# Substitutions in a minibinder against an SsgA family regulator

The binder covers a surface of the Amycolatopsis SsgA family sporulation and cell division regulator made up of an exposed strand, its neighbouring loops and helix, and the largely hydrophobic C-terminal segment. All structures and binding effects here are predicted, not measured.

Target sequence: MTTIEFTVHVLVETGQAAVNGRYDAAEPYAISFGFPGADWAISRDMLAEALRDGQAGIGDVRVTARGDLITVGLSSPDGCGWVVFRRDDLAELVSRTFDTVRPGTEGDALDWSAAAEVFPGVSFR

Starting binder, 63 residues: MKFEVEQIGDDIEVDVYDDDGEFIRTLYYYIAPNGRVLHALPNPSEEEKTIIYIVHRYVELNQ

Backbone model:
């Protein structure tokens, strides 16, 4: 299984920060970020959509692109904040993840039998 | 953990319970106009990380 570990530099309310994170081909839908205050798993598709279309997200999470900056608004019971990425840094990260697991093929490598065993108590409407 | 999945319009709510049946929190997933599932989850457990696969499958099958 392929894992990308990365560090990106961002701007938060208190100034510049170096954020560590990872992308794991075994969890291909999300990118993990170690933001100040909390770790976040953010959908890769949401970040890609914001880079392409200038905005993405609904509810508690909004991603907005303006010029060379991508602002990710985050809400949780423990606080709210903003993380600002350089567009080029986030685009390069997303591109690396696309090279690792191509969009549209995320489910091809998953063992759905093992996933079901992990969640025997899942019920649907 | 136990998970109860319910679609409400374009939102998918996943209620999470511990092994003793106590409610932990609700996770939110969103179906974008193009059919892709979006999310941002703070401090997810390993089990919560993998529930996204089941949510994607559910959306794919129910369209």
């Amino acid at each position: 299984m392929t894992t990308i570990e990365f560090t990106v530099h961002v701007l938060v309310e208190t100034g510049q920060a170096a954020v560590n994170g990872r992308y794991d081909a075994a969890e291909p839908y999300a990118i993990s970020f170690g933001f100040p205050g909390a770790d976040w798993a953010i959908s890769r598709d949401m970040l890609a959509e914001a880079l392409r279309d200038g905005q993405a997200g609904i509810g508690d999470v909004r991603v907005t692109a303006r010029g060379d900056l991508i602002t990710v608004g985050l809400s949780s019971p423990d606080g709210c904040g903003w993380v600002v990425f350089r567009r080029d840094d986030l685009a390069e990260l997303v591109s690396r993840t696309f090279d690792t697991v191509r969009p549209g093929t995320e489910g091809d490598a998953l063992d759905w039998s093992a996933a079901a065993e992990v969640f025997p108590g899942v019920s649907f409407r | 953990m136990k998970f109860e999945v319910e679609q409400i319009g374009d939102d998918i709510e996943v209620d999470v319970y511990d092994d003793d049946g106590e409610f932990i929190r609700t996770l939110y997933y969103y179906i974008a106009p193009n059919g892709r599932v979006l999310h941002a989850l703070p401090n997810p457990s390993e089990e919560e990380k993998t529930i996204i696969y089941i949510v994607h499958r559910y959306v794919e099958l129910n369209q």

The binder's first strand pairs with target residues Gly121 to Arg125, its fourth strand pairs with target Ala41 and Ser43, and its helix lies against target Tyr29, Trp112 and Phe119. Each trial modifies the template, meaning the best design so far.

## Trial 1: glutamate 46 to arginine

This substitution yields a binder predicted to be equivalent to the template, and is not kept. Binder Glu46, on the helix, sits near the like-charged target Glu27. Arginine removes that pairing but finds no stable partner.

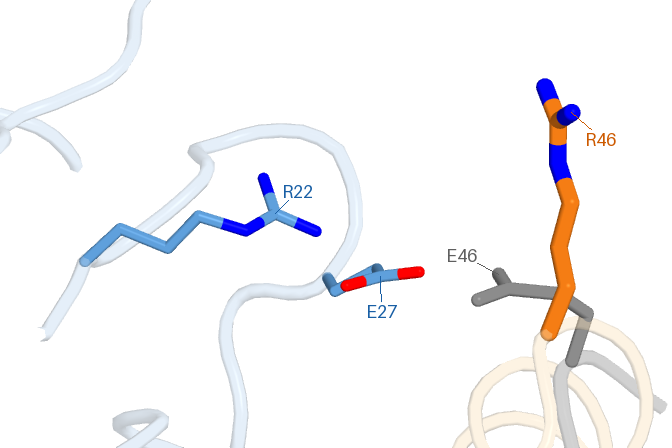
Glutamate 46 (gray) to arginine (orange), with target Arg22 and Glu27 (blue). Each close-up shows one of several predicted models, with close polar atoms joined by dashes; the text follows the consensus of the predictions, so the two can differ.

## Trial 2: valine 37 to histidine, leucine 38 to tryptophan, tyrosine 58 to glutamate

Carrying these substitutions, the binder forms a far weaker predicted interaction, so the template stays. In its fourth strand, Val37 grazes the target and Leu38 rests on target Asp45 and Met46, while its helical Tyr58 meets target Phe124. The variant cannot be placed reliably, leaving the cause unresolved.

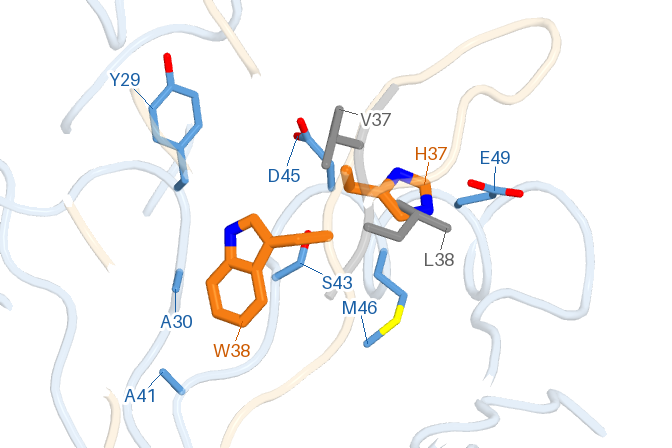
Leucine 38 to tryptophan and valine 37 to histidine, with target Ser43, Asp45 and Met46.

## Trial 3: isoleucine 54 to threonine

Relative to the template, this substitution leaves the predicted association about the same, and is not kept. Binder Ile54, on the helix, touches target Phe119, Val122 and Phe124. The smaller, more polar threonine retains only Phe124, suggesting some tolerance here.

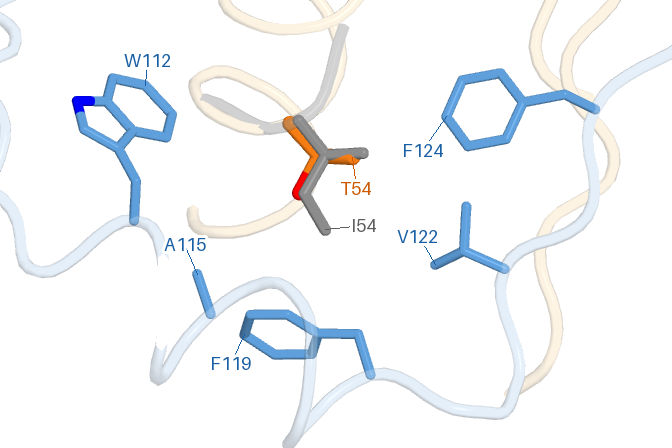
Isoleucine 54 to threonine, with target Phe119, Val122 and Phe124.

## Trial 4: isoleucine 51 to tyrosine

Applied to the helix, this substitution yields predicted binding comparable to the template's, and isoleucine stays. The side chain trades target Phe119 for Val118, while binder Phe3 and Ile54 lose target Val122. The ring seems to rearrange packing without improving it.

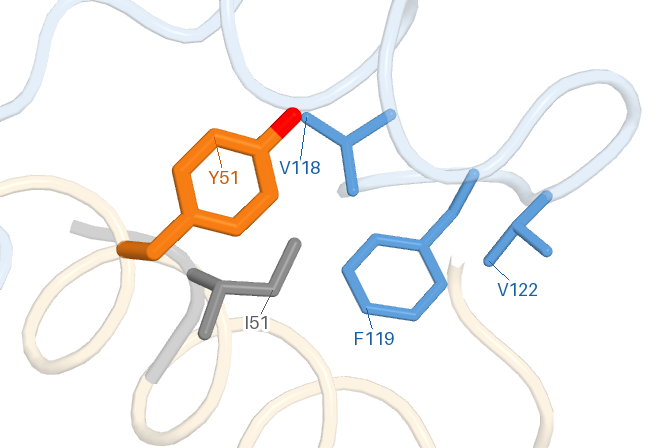
Isoleucine 51 to tyrosine, with target Val118, Phe119 and Val122.

## Trial 5: tyrosine 58 to tryptophan

With this substitution, the binder forms a stronger predicted interaction and becomes the template. Both rings, late in the helix, lie against target Phe124, but the larger indole may cover it better. Binder Glu4 and Asp15 also gain salt bridges to target Arg125, so part of the benefit may be indirect.

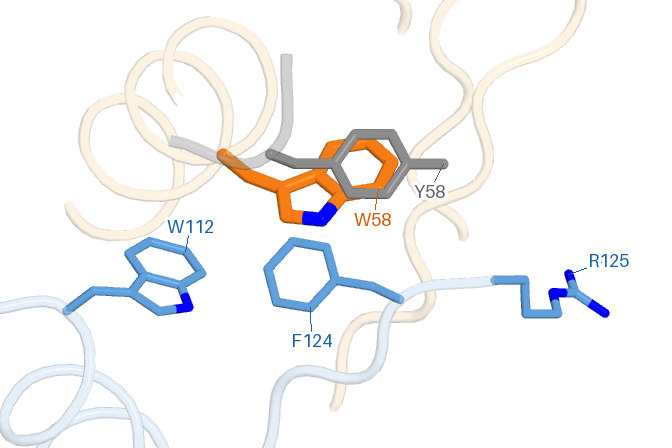
Tyrosine 58 to tryptophan, with target Trp112, Phe124 and Arg125.

## Trial 6: phenylalanine 3, glutamate 4 and isoleucine 51, each to leucine

Relative to the template, these substitutions greatly weaken the predicted association and are discarded. In the binder's first strand, Leu3 lacks the backbone hydrogen bond that Phe3 makes to target Gly121, and Leu4 cannot keep the salt bridge to target Arg125. Binder Leu51 gains target Phe119. New packing apparently fails to offset lost polar contacts, though no single substitution can be blamed.

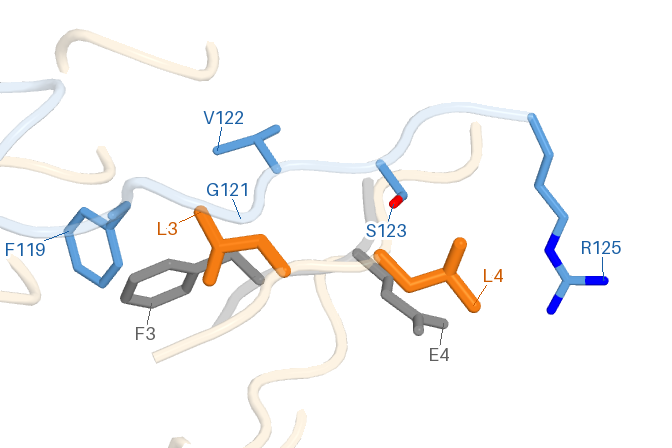
Phenylalanine 3 and glutamate 4 to leucine, with the old binder overlaid on the new pose beside target Gly121, Ser123 and Arg125.

## Trial 7: phenylalanine 3 to histidine, valine 5 to isoleucine, proline 42 to alanine

Together these yield a far looser predicted binder, and none is kept. Binder position 3 loses its backbone bonds to target Gly121 and Ser123, and position 5 loses its bond to target Arg125 and its contact with Phe124. Binder Ala42, like the proline, touches target Trp40. Frayed pairing of the first strand is a plausible cause.

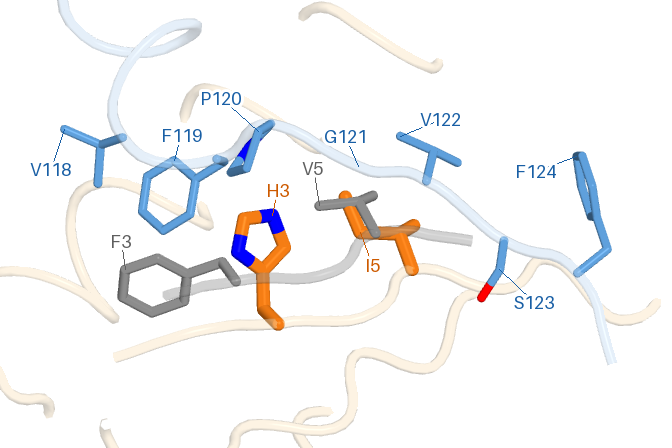
Valine 5 to isoleucine and phenylalanine 3 to histidine, with target Phe119, Gly121, Ser123 and Phe124.

## Trial 8: isoleucine 52 to leucine

Carrying this substitution, the binder is expected to interact more weakly than the template, which stays. Binder Ile52, on the helix, rests on target Ala30, which leucine hardly reaches. Binder His39 also loses contact with target Tyr29 and Ile42, so moving a side-chain branch may unsettle nearby packing.

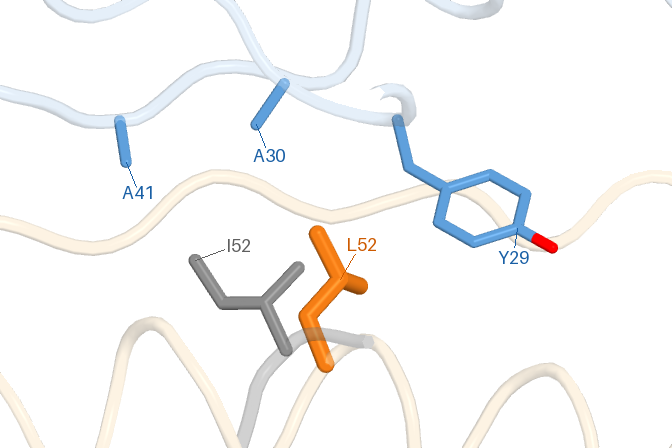
Isoleucine 52 to leucine, with target Tyr29, Ala30 and Ala41.

## Trial 9: phenylalanine 3 to threonine

Compared with the template, this substitution sharply weakens the computed association and is dropped. Threonine bonds to the backbone of target Val118, giving up packing on Val122 and pairing with Gly121 and Ser123. Binder Val5 also loses its bond to target Ser123. The phenyl ring probably holds the strand in register, consistent with trials 6 and 7.

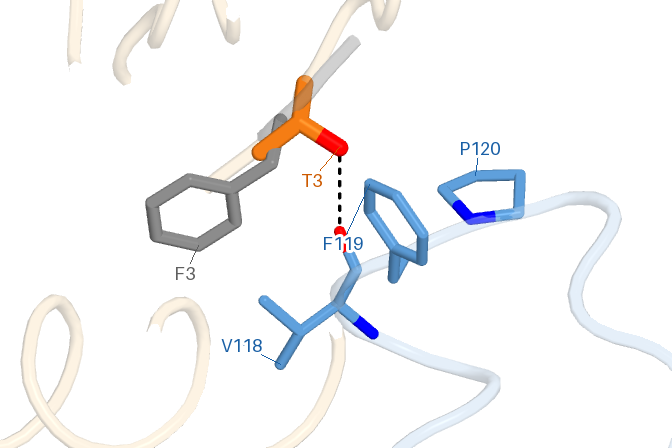
Phenylalanine 3 to threonine, with the old binder overlaid on the new pose beside target Val118, Phe119 and Pro120.

## Trial 10: lysine 49 to tyrosine

This substitution yields a tighter predicted binder, which becomes the template. Binder Lys49, on the helix, places a positive charge near target Arg22, whereas tyrosine lies against target Arg22 and Glu27. Exchanging repulsion for a neutral packing surface likely helps.

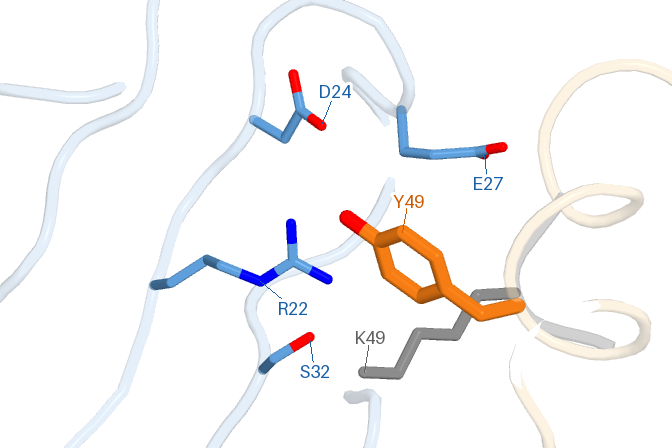
Lysine 49 to tyrosine, with target Arg22, Glu27 and Ser32.

## Trial 11: histidine 39 to phenylalanine

With this substitution, the binder's modelled interaction matches the template's, and histidine stays. Both fourth-strand residues touch target Tyr29, Ala30, Ile42 and Ser43. Phenylalanine adds target Ala41 but loses some hydrogen bonding to Ser43, perhaps an even trade.

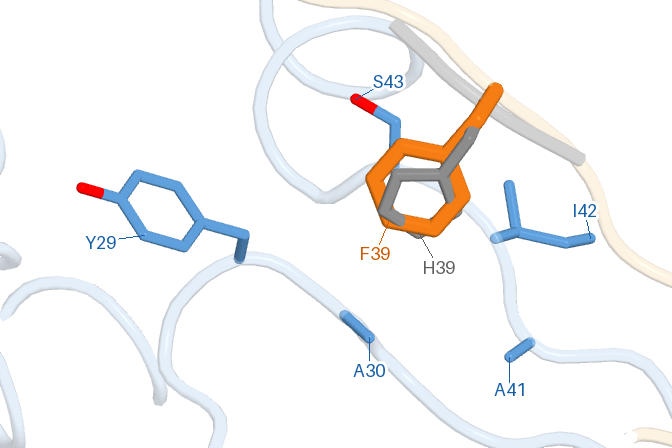
Histidine 39 to phenylalanine, with target Tyr29, Ala41 and Ser43.

## Trial 12: leucine 41 to phenylalanine

Relative to the template, this substitution weakens the predicted association and is not kept. Phenylalanine preserves the fourth strand's backbone bond to target Ala41 and adds packing there. However, binder His39 loses a hydrogen bond to target Ser43, and binder Tyr49 loses target Arg22, suggesting that the extra bulk disturbs the surroundings.

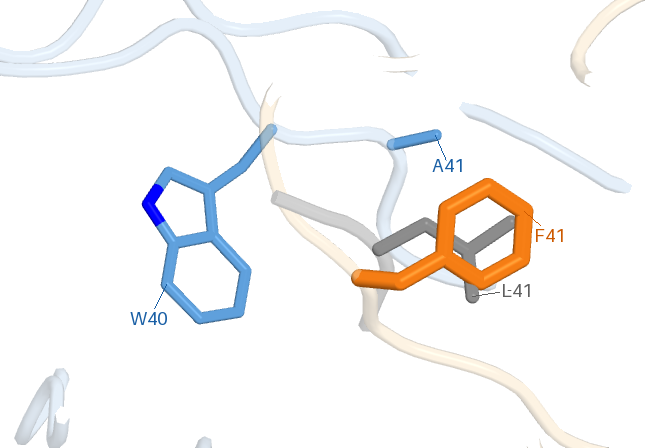
Leucine 41 to phenylalanine, with target Trp40 and Ala41.

## Trial 13: glutamate 4 to aspartate, leucine 41 to glutamine, isoleucine 54 to valine

Applied together, these yield a far looser predicted binder, so the template stays. Binder Asp4 gains a hydrogen bond to target Ser123, and binder Gln41 keeps its backbone pairing. The shorter Val54 loses target Leu110 and Trp112. Since threonine is tolerated there in an earlier template, size alone is a doubtful explanation, and the effects cannot be separated.

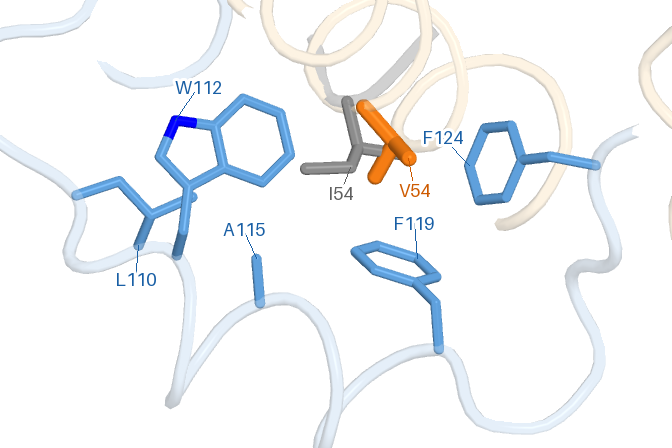
Isoleucine 54 to valine, with target Leu110, Trp112, Phe119 and Phe124.

## Trial 14: lysine 2 to arginine, histidine 39 to phenylalanine, tyrosine 53 to leucine

Carrying all three, the binder forms a stronger predicted interaction and becomes the template. Binder Arg2, like lysine, only brushes target Gly121, and binder Phe39 again adds target Ala41. On the helix, Leu53 keeps target Tyr29 and gains Trp112 while shedding tyrosine's other contacts. Phe39 alone makes little difference in trial 11, so the gain appears to need at least one of its companions.

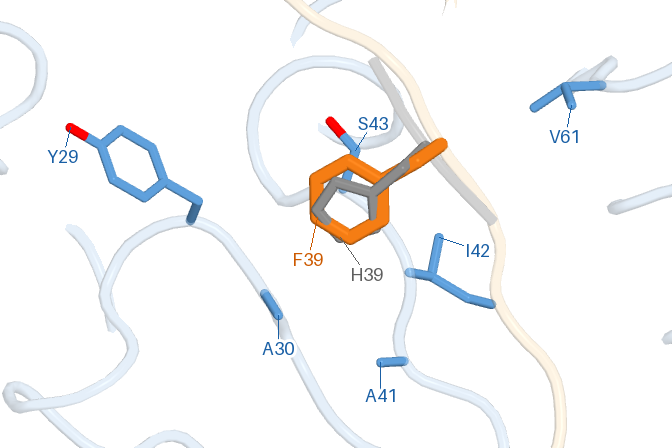
Histidine 39 to phenylalanine, with target Tyr29, Ala41, Ile42 and Val61.

## Trial 15: alanine 40 to valine

Against the template, this substitution weakens the modelled association and is discarded. Binder Ala40, in the fourth strand, fits against target Trp40 and Val61. Valine exchanges Val61 for target Ile42 and Met46, while binder Asn43 loses contacts with target Ala38 and Asp39. The branched side chain may displace the strand and its following loop.

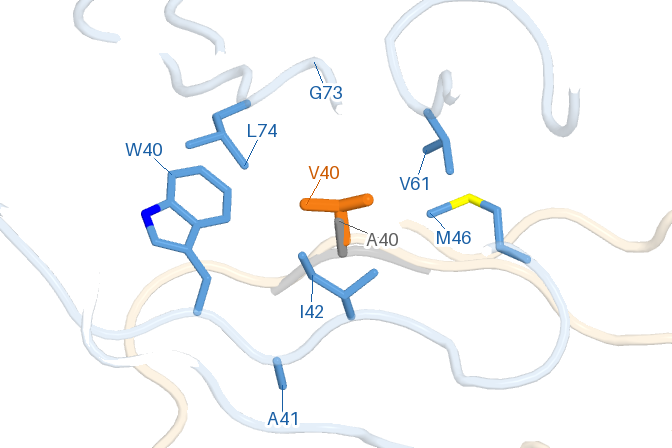
Alanine 40 to valine, with target Trp40, Ile42, Met46 and Val61.

## Trial 16: arginine 2 to glycine

This substitution yields a looser predicted binder, and arginine stays. Neither residue does more than skim target Gly121, so local contacts do not explain the result. Glycine's flexibility may loosen the first strand, where binder Glu6 loses its packing against target Arg125.

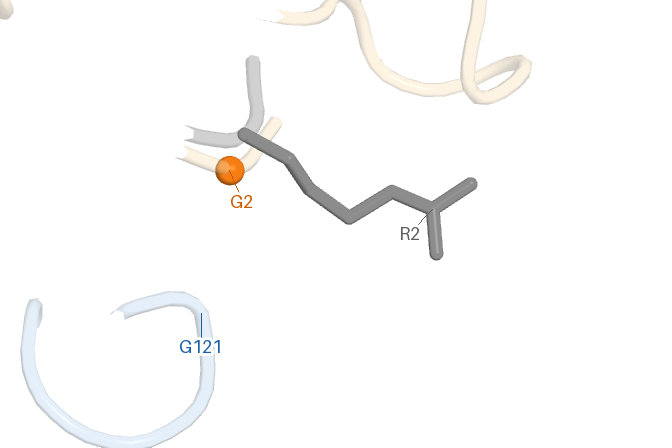
Arginine 2 to glycine, with target Gly121.

## The final design and what the predictions favor

The best design comes from trial 14 and is predicted to bind far better than the start. It carries lysine 2 to arginine, histidine 39 to phenylalanine, lysine 49 to tyrosine, tyrosine 53 to leucine and tyrosine 58 to tryptophan.

Final binder: MRFEVEQIGDDIEVDVYDDDGEFIRTLYYYIAPNGRVLFALPNPSEEEYTIILIVHRWVELNQ

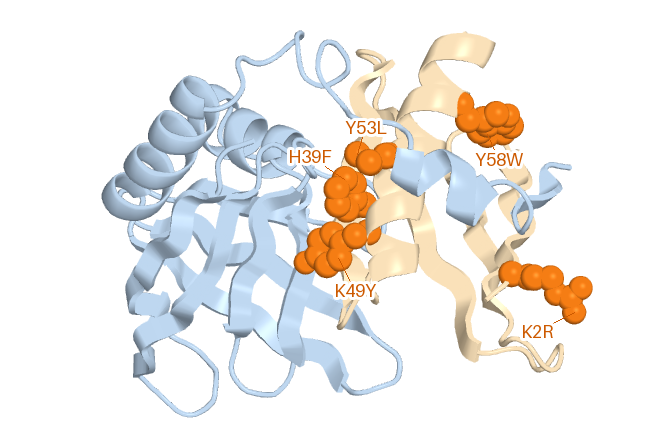
The final complex, with the target pale blue, the binder pale orange and side chains that differ from the start as orange spheres.

The predictions favor a binder that preserves both strand pairings. In its first strand, that means aromatic Phe3 and compact Val5 against the target's C-terminal segment, with an acidic partner for target Arg125. In its fourth strand, it means a ring at 39, either histidine or phenylalanine, a small Ala40 beside target Trp40, and leucine over phenylalanine at 41.

On the binder's helix, they favor neutral, aromatic Tyr49 near target Arg22, beta-branched Ile52 by target Tyr29, and large Trp58 on target Phe124. Binder Leu53 and Ile54 add hydrophobic packing, although leucine's own contribution is untested. Binder positions 46, 51 and 54 each tolerate the one substitution tried alone.

They disfavor glycine at binder position 2, replacing the phenyl ring at 3, extra bulk at 40 or 41, lysine at 49 and leucine at 52.